# Designing a minibinder for a nucleotidyltransferase family protein

Our target is a nucleotidyltransferase family protein from Pseudobdellovibrionaceae.

Target sequence: MKISKEMSRKQFAAAVVQQLEKHSISCVLVGGACVSIYTDEKHASKDLDFISPSSQENIEKALAEIGFERKGRYFNHPDSELYVEFPTGPVAIGNRIPVKPEGELKVQKTTIQMLSPTQSVMDRLSAWFHWNDRRSLIHALWICEKQPVSIDKIRRWAANENSEEKFGQFLEQYKKLSKK

Starting binder: MTKEELIERLRRLLAEALEYAKEGPGAYLTQVPVYGRILDDPAFKDVPWDDVAAQADRMTDSQIVQRLYELAAAQ

In silico complex, binder last:
């Protein structure tokens, strides 16, 4: 896939993953891009966060072949307003580490490994639990509006995060969604 | 590398994550406590630091962090 300004977020992510796969570099899409995908772009940030065990140097070499330029922590492409970064891993959700991603997205022949909807909700809730980030609570609820999620998994994880009270606040709002 | 060099490498990783967290929200805010626990949490006190340090020149920071968490969980 060739990077262009007409690409959707999904197509842009797939082009990045496809190029990294050519170099045997694995990666996992995390963070706000998962929220964007699972909410049909209701959350619409321009950054895509991938976790990879590979070095920034190897990632930079691979992405440069298709026109990306590194500027500090960000990788930009002149033909896109979207950009990527590779936070050092491993994948974590709150205090749970390591986390095996359970979601995937197929774009033509490319499969993007990513957090599942349930894992993306937990990731957003970790910011609510530990940093009082109300935007992340709202993002978690937006995912729940559009995706089936396992409340039982989220509840058990929240107990292990010592966050049952803030989970209760999420659950109260979640129940309003399920009443339709 | 030595244990002391590995600890300093991890301190630099934490410092970088703190600096990026100041620039904006997201993954770096989550990563700060992940890296900080390696340096401060008693669960990491008895991991085989010298063995990890001996391998660390062939590992990325992400691989080192994951390995240390796996070793701490096995204690």
């Amino acid at each position: 896939m060739k990077i262009s300004k007409e690409m959707s977020r999904k197509q842009f992510a797939a082009a990045v993953v496809q190029q990294l796969e050519k170099h045997s570099i694995s990666c996992v899409l995390v963070g706000g891009a998962c929220v964007s995908i699972y909410t049909d772009e209701k959350h619409a940030s321009k950054d895509l966060d991938f976790i990879s065990p590979s070095s920034q140097e190897n990632i930079e070499k691979a992405l440069a072949e298709i026109g990306f330029e590194r500027k500090g922590r960000y990788f930009n492409h002149p033909d896109s307003e979207l950009y990527v970064e590779f936070p050092t891993g491993p994948v974590a959700i709150g205090n749970r580490i390591p986390v095996k991603p359970e979601g995937e997205l197929k774009v033509q022949k490319t499969t993007i490994q990513m957090l599942s909807p349930t894992q993306s909700v937990m990731d957003r809730l970790s910011a609510w639990f530990h940093w009082n980030d109300r935007r992340s609570l709202i993002h978690a609820l937006w995912i729940c509006e559009k995706q089936p999620v396992s409340i039982d998994k989220i509840r058990r994880w929240a107990a292990n995060e010592n966050s049952e009270e803030k989970f209760g606040q999420f659950l109260e709002q979640y129940k309003k969604l399920s009443k339709k | 590398m030595t244990k002391e060099e590995l600890i300093e490498r991890l301190r630099r990783l934490l410092a970088e994550a703190l600096e990026y967290a100041k620039e904006g929200p997201g993954a770096y805010l989550t990563q700060v406590p992940v890296y900080g626990r390696i340096l401060d949490d008693p669960a990491f006190k008895d991991v085989p630091w010298d063995d990890v340090a001996a391998q660390a020149d062939r590992m990325t920071d992400s691989q080192i962090v994951q390995r240390l968490y796996e070793l701490a969980a096995a204690q």

Every structure and binding effect we discuss is a computational prediction, with no experimental measurement behind it.

## Proline 25 to glycine, isoleucine 38 to leucine

We begin with the binder's loop residue Pro25 and its helix 2 residue Ile38, neither in steady contact with the target. Mutating them to glycine and leucine is predicted to boost binding, so this design becomes the reference, our best so far and the basis for further mutations.

The new residues make no steady contact either. Elsewhere, binder Ala27 meets target Asp49 and binder Ser62 hydrogen-bonds to the backbone of target Ser52, while binder Pro33 leaves target Trp131. Perhaps the binder settles differently.

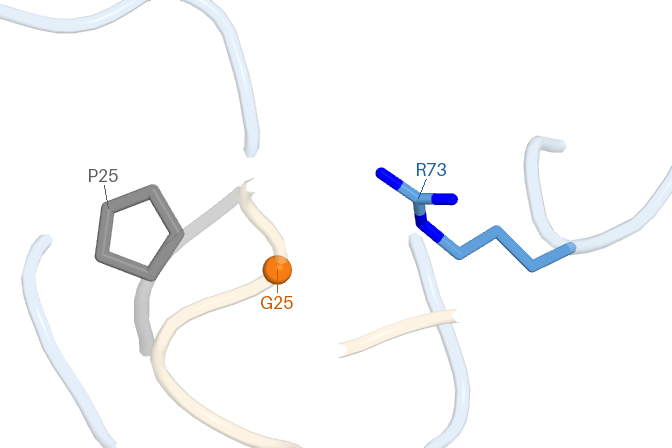
Proline 25 to glycine near target Arg73, with the old binder overlaid on the new pose (old side chain gray, new orange, target blue). In every panel, a dashed line is a polar contact in that particular model; the text counts only contacts that most of the models share.

## Leucine 29 to valine, arginine 37 to histidine, glutamine 63 to arginine

In helix 2, Leu29 rests on target Trp131 and Arg37 hydrogen-bonds to target Asn95. In helix 4, Gln63 grazes target Pro53. With all three mutated, predicted affinity decreases.

Valine and histidine keep those interactions, and the new arginine lies against Pro53, so the contacts alone don't explain the loss.

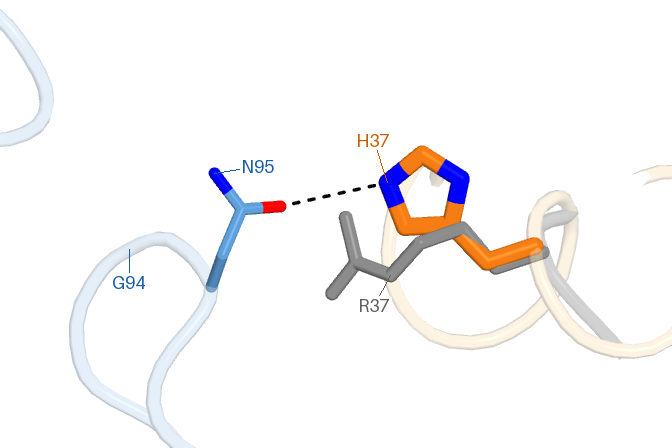
Arginine 37 to histidine, with target Gly94 and Asn95.

## Tyrosines 20 and 28 to leucine

Both Tyr20, in helix 1, and Tyr28, in helix 2, lean on target Arg73; Tyr28 also covers target Pro87. Two leucines here are predicted to diminish binding sharply.

Binder Leu20 still touches Arg73, but Leu28 keeps only Pro87. Aromatic rings stack well against arginine's flat, charged end, and we may be losing that interaction.

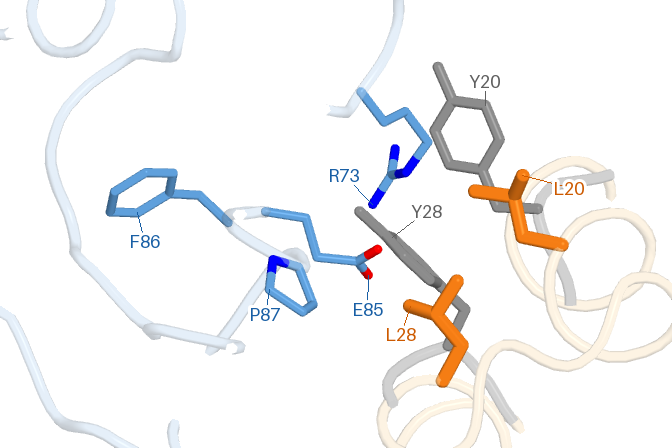
Tyrosines 20 and 28 to leucine, with target Arg73, Glu85, Phe86 and Pro87.

## Glycine 25 to phenylalanine, tyrosine 69 to leucine

The binder's Gly25 has no steady partner, while Tyr69, in helix 4, sits against target Ile97. When we mutate both, predicted affinity decreases steeply.

Yet phenylalanine reaches target Arg73, and leucine touches target Ile97 and Pro98. Binder Thr60 and Ser62, however, lose contacts with target Ser54 and Ser52, respectively. Either mutation might be unsettling the fit.

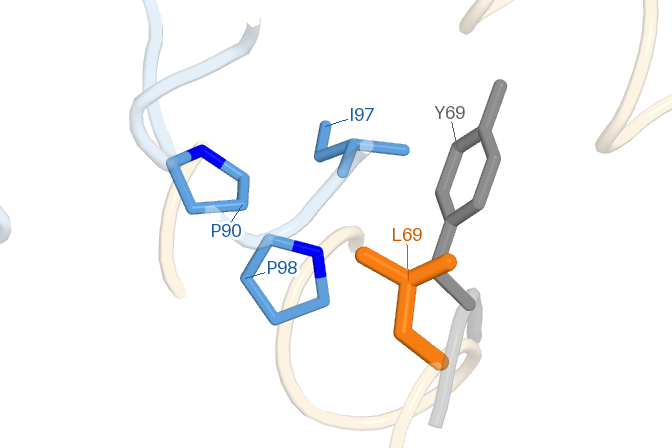
Tyrosine 69 to leucine, with target Pro90, Ile97 and Pro98.

## Tyrosine 20 to glutamate, arginine 37 to leucine

Now we replace binder Tyr20, which lies against target Arg73, and binder Arg37, which hydrogen-bonds to target Asn95. The result is a large decrease in predicted affinity.

Glutamate forms a salt bridge with Arg73, but binder Glu23 loses its own, so we may just be trading bridges. Leucine's side chain cannot hydrogen-bond and hardly reaches Asn95, another plausible cost.

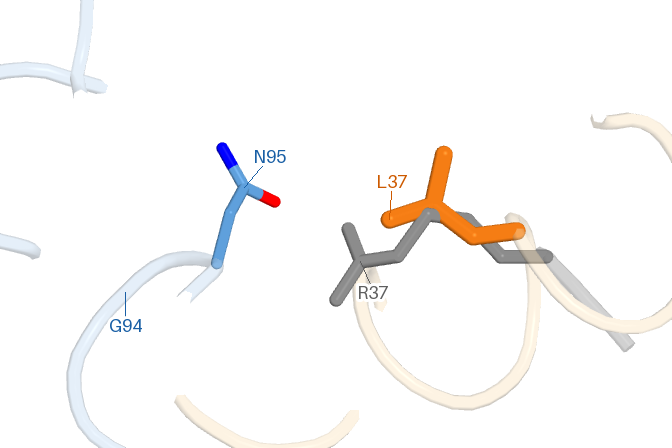
Arginine 37 to leucine, with target Gly94 and Asn95.

## Tyrosines 20 and 28 to tryptophan, glutamine 31 to serine

Here we mutate the binder's tyrosines flanking target Arg73, along with Gln31 in helix 2, which hydrogen-bonds to the target backbone at Thr88 and Pro90. Predicted affinity is essentially unchanged, and we keep the reference.

Binder Trp20 stays on Arg73. Binder Trp28 leaves it, instead hydrogen-bonding to target Glu85 and covering Pro87 and Thr88, while serine gives up glutamine's bonds. Larger rings seem tolerated, though gains and losses may cancel.

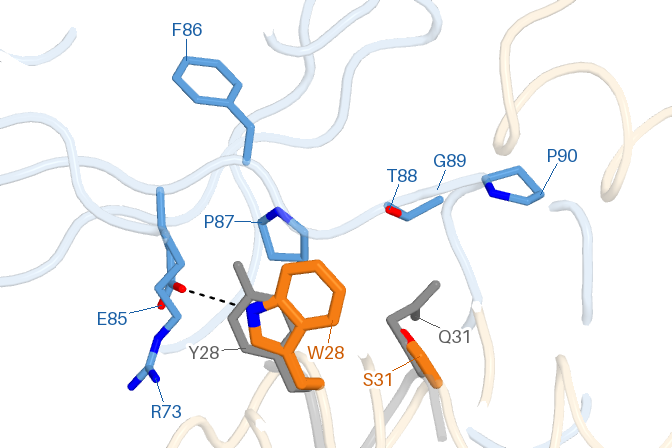
Tyrosine 28 to tryptophan and glutamine 31 to serine, with target Arg73 and Glu85 through Pro90.

## Leucine 18 to arginine, glutamine 66 to threonine

Leu18, in helix 1, has no steady target contact; Gln66, in helix 4, presses on target Pro90. This pair of mutations is predicted to boost binding, and we carry both forward.

Arginine finds no steady partner, and threonine only brushes Pro90. But binder Tyr35 and Ser62 gain hydrogen bonds to the target backbone at Gly89 and Thr88, respectively, as binder Gln31 loses its backbone bonds. The shorter threonine may let this target loop sit differently.

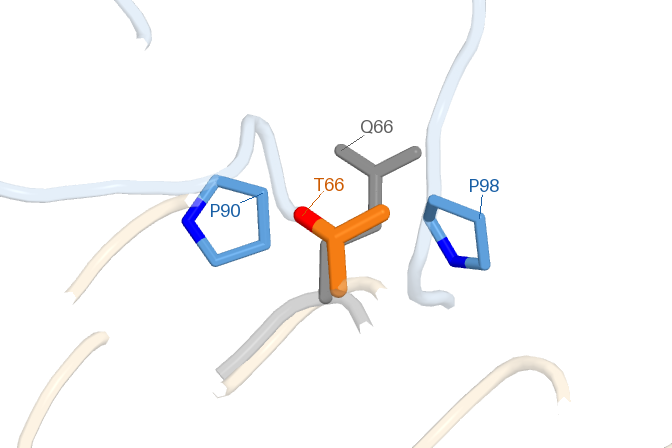
Glutamine 66 to threonine, with target Pro90 and Pro98.

## Tyrosine 20 to histidine, arginine 37 to isoleucine

We return to binder Tyr20 and Arg37, the partners of target Arg73 and Asn95. With histidine and isoleucine in their places, predicted affinity decreases greatly.

Histidine hydrogen-bonds to Arg73, but the pose shifts and binder Tyr28 slips off that arginine. Isoleucine, like leucine earlier, scarcely meets Asn95, suggesting that a nonpolar side chain suits this amide poorly.

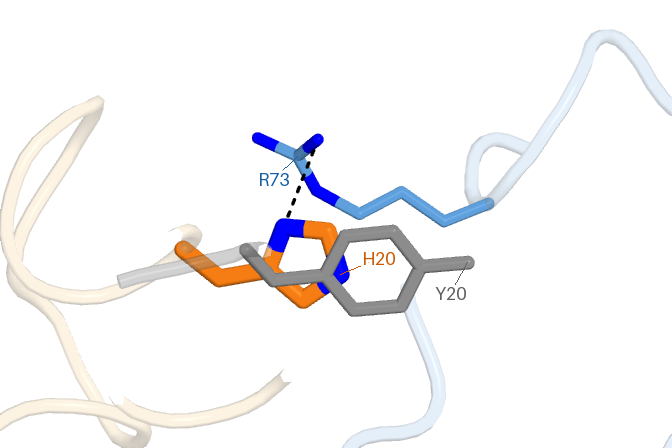
Tyrosine 20 to histidine, with target Arg73.

## Valine 34 to alanine, tyrosine 35 to valine, aspartate 46 to asparagine

In helix 2, Val34 contacts target Ile97, and Tyr35 lies on target Gly89, hydrogen-bonding to its backbone. The binder's loop residue Asp46 has no steady partner. Predicted affinity increases with these three mutations, giving us a new reference.

Alanine barely reaches Ile97, and the other two make no steady contact. Binder Ser62, though, moves off target Thr88 to hydrogen-bond with the backbone of Ser52 and Gly89. Trimming helix 2 may make room for that arrangement, but we cannot credit any single mutation.

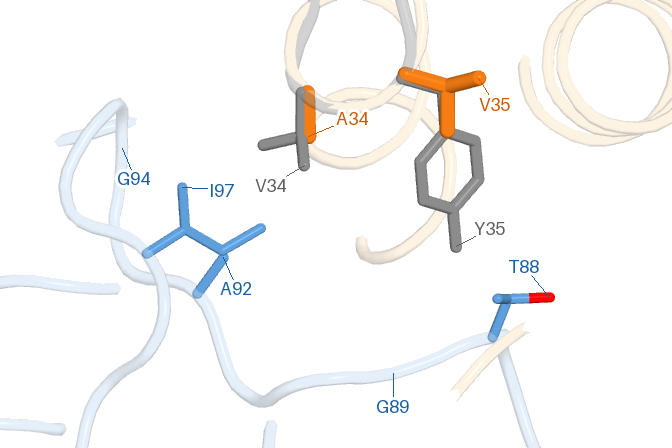
Valine 34 to alanine and tyrosine 35 to valine, with target Thr88, Gly89, Ala92, Gly94 and Ile97.

## Tyrosine 20 to glutamine, leucine 29 to alanine

Binder Tyr20 rests against target Arg73, and binder Leu29 against target Trp131. Substituting glutamine and alanine is predicted to diminish binding.

Both contacts survive. Still, alanine, like valine earlier, offers the tryptophan less nonpolar surface, which could contribute.

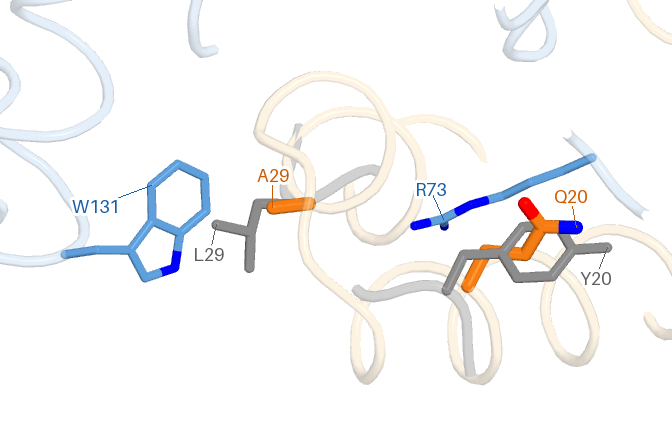
Tyrosine 20 to glutamine and leucine 29 to alanine, with target Arg73 and Trp131.

## Tyrosine 28 to serine, glutamate 70 to tyrosine

By now, binder Tyr28 touches target Arg73 and Pro87 and hydrogen-bonds to target Glu85. Glu70, in helix 4, has no steady contact. Mutating both is predicted to diminish binding severely.

No reliable pose emerges, so we cannot read new contacts. Losing the well-connected ring is the likelier cause, since serine is too small to fill its place.

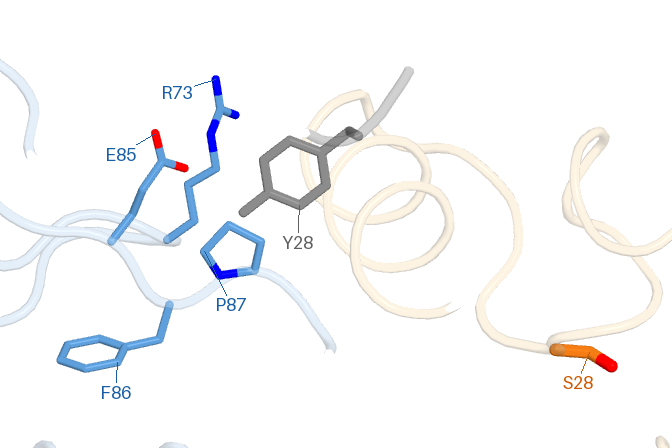
Tyrosine 28 to serine, overlaid on the earlier design's pose, with target Arg73, Glu85, Phe86 and Pro87.

## Glutamate 23 to tyrosine, alanine 34 to methionine

Glu23, in helix 1, forms a salt bridge with target Arg73, while binder Ala34 just brushes target Ile97. After both mutations, predicted affinity holds about steady, and the reference stays.

Tyrosine hardly touches Arg73, whereas methionine spreads over target Gly89, Pro90 and Ile97. The added packing may offset the lost bridge.

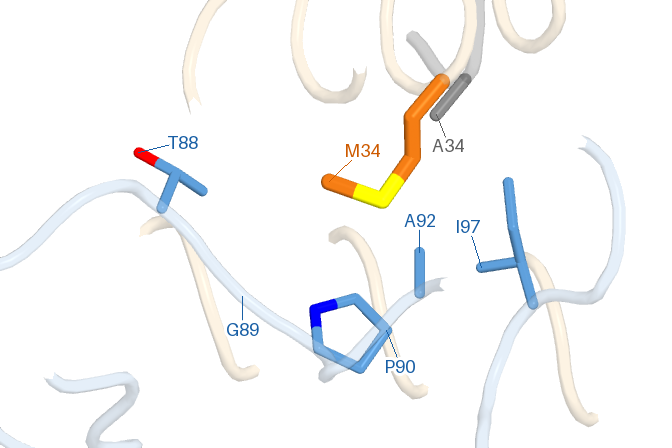
Alanine 34 to methionine, with target Thr88, Gly89, Pro90, Ala92 and Ile97.

## Tyrosine 20 to phenylalanine, tyrosine 69 to glutamine

These binder tyrosines lie against target Arg73 and Ile97, respectively. Replacing them brings a steep decrease in predicted affinity.

Again the pose is too uncertain to interpret. Phenylalanine keeps the ring, and position 20 has tolerated other changes, so we might suspect the polar glutamine facing a nonpolar isoleucine.

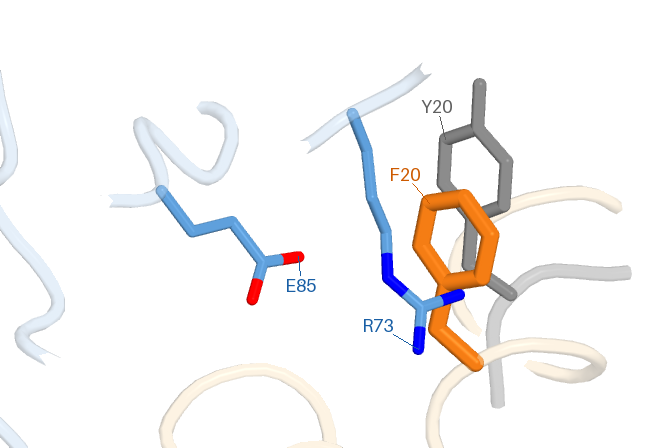
Tyrosine 20 to phenylalanine, with target Arg73 and Glu85.

## Glutamate 23 to aspartate, arginine 37 to glutamine

Binder Glu23 pairs with target Arg73, and binder Arg37 both hydrogen-bonds to target Asn95 and lies along it. Shortening the two side chains is predicted to diminish binding.

The salt bridge and hydrogen bond persist, but glutamine no longer packs against Asn95. Arginine's length may matter alongside its polarity.

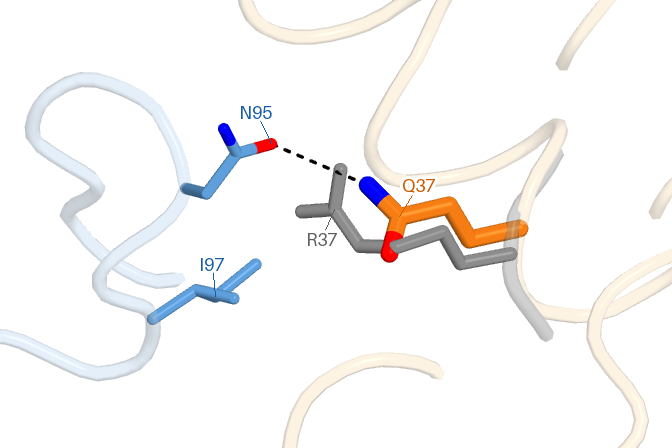
Arginine 37 to glutamine, with target Asn95 and Ile97.

## Tyrosine 20 to aspartate, serine 62 to asparagine

Binder Tyr20 leans on target Arg73, and Ser62, in helix 4, links the target backbone at Ser52 and Gly89. These mutations leave predicted affinity about where it was, so we adopt neither.

Aspartate makes a salt bridge and a backbone hydrogen bond with Arg73, while asparagine bonds to the target backbone at Ser52 and Thr88. These may stand in for the old interactions. So position 20 need not be aromatic, although the glutamate design, which also lacked binder Arg37, fared far worse.

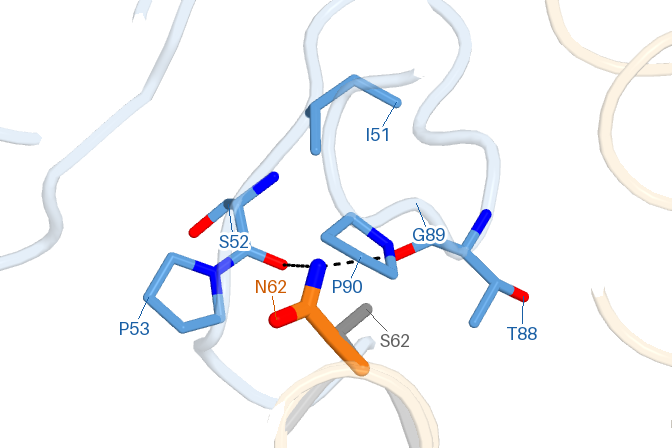
Serine 62 to asparagine, with target Ile51, Ser52, Pro53, Thr88, Gly89 and Pro90.

## What this target wants

Our best design carries Arg18, Gly25, Ala34, Val35, Leu38, Asn46 and Thr66. Its predicted affinity is far above the start's, and its interface is confidently modelled.

Final binder: MTKEELIERLRRLLAEAREYAKEGGGAYLTQVPAVGRLLDDPAFKNVPWDDVAAQADRMTDSQIVTRLYELAAAQ

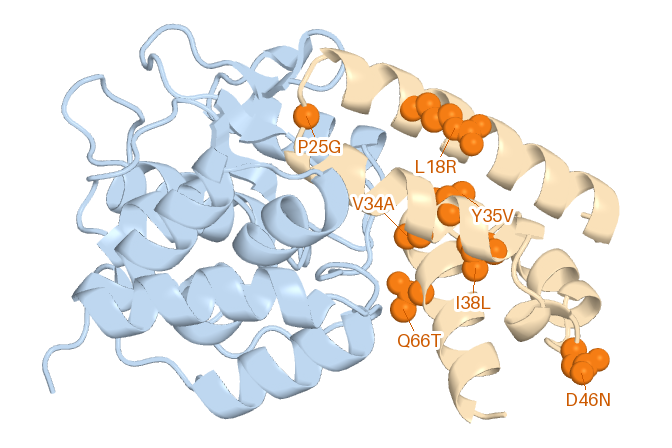
The final complex, target pale blue and binder pale orange, with side chains that differ from the start as orange spheres.

Because mutations always came in groups, each preference is an inference. The predictions favor a large aromatic residue at binder position 28, over target Pro87 and able to hydrogen-bond to Glu85. Target Arg73 suits binder Tyr20 and Glu23, with tryptophan or aspartate tolerated at 20. Target Asn95 favors the long, polar Arg37, while binder Leu29 and Tyr69 cover target Trp131 and Ile97. At binder position 62, a small polar side chain can bond to the backbone of the target loops around Ser52 and Gly89.

The predictions argue against losing the rings at binder positions 28 and 69, shrinking 29, or making 37 nonpolar. And extra contacts alone are no guarantee: every predicted gain comes from mutations that add no direct contact, apparently by letting other residues settle better.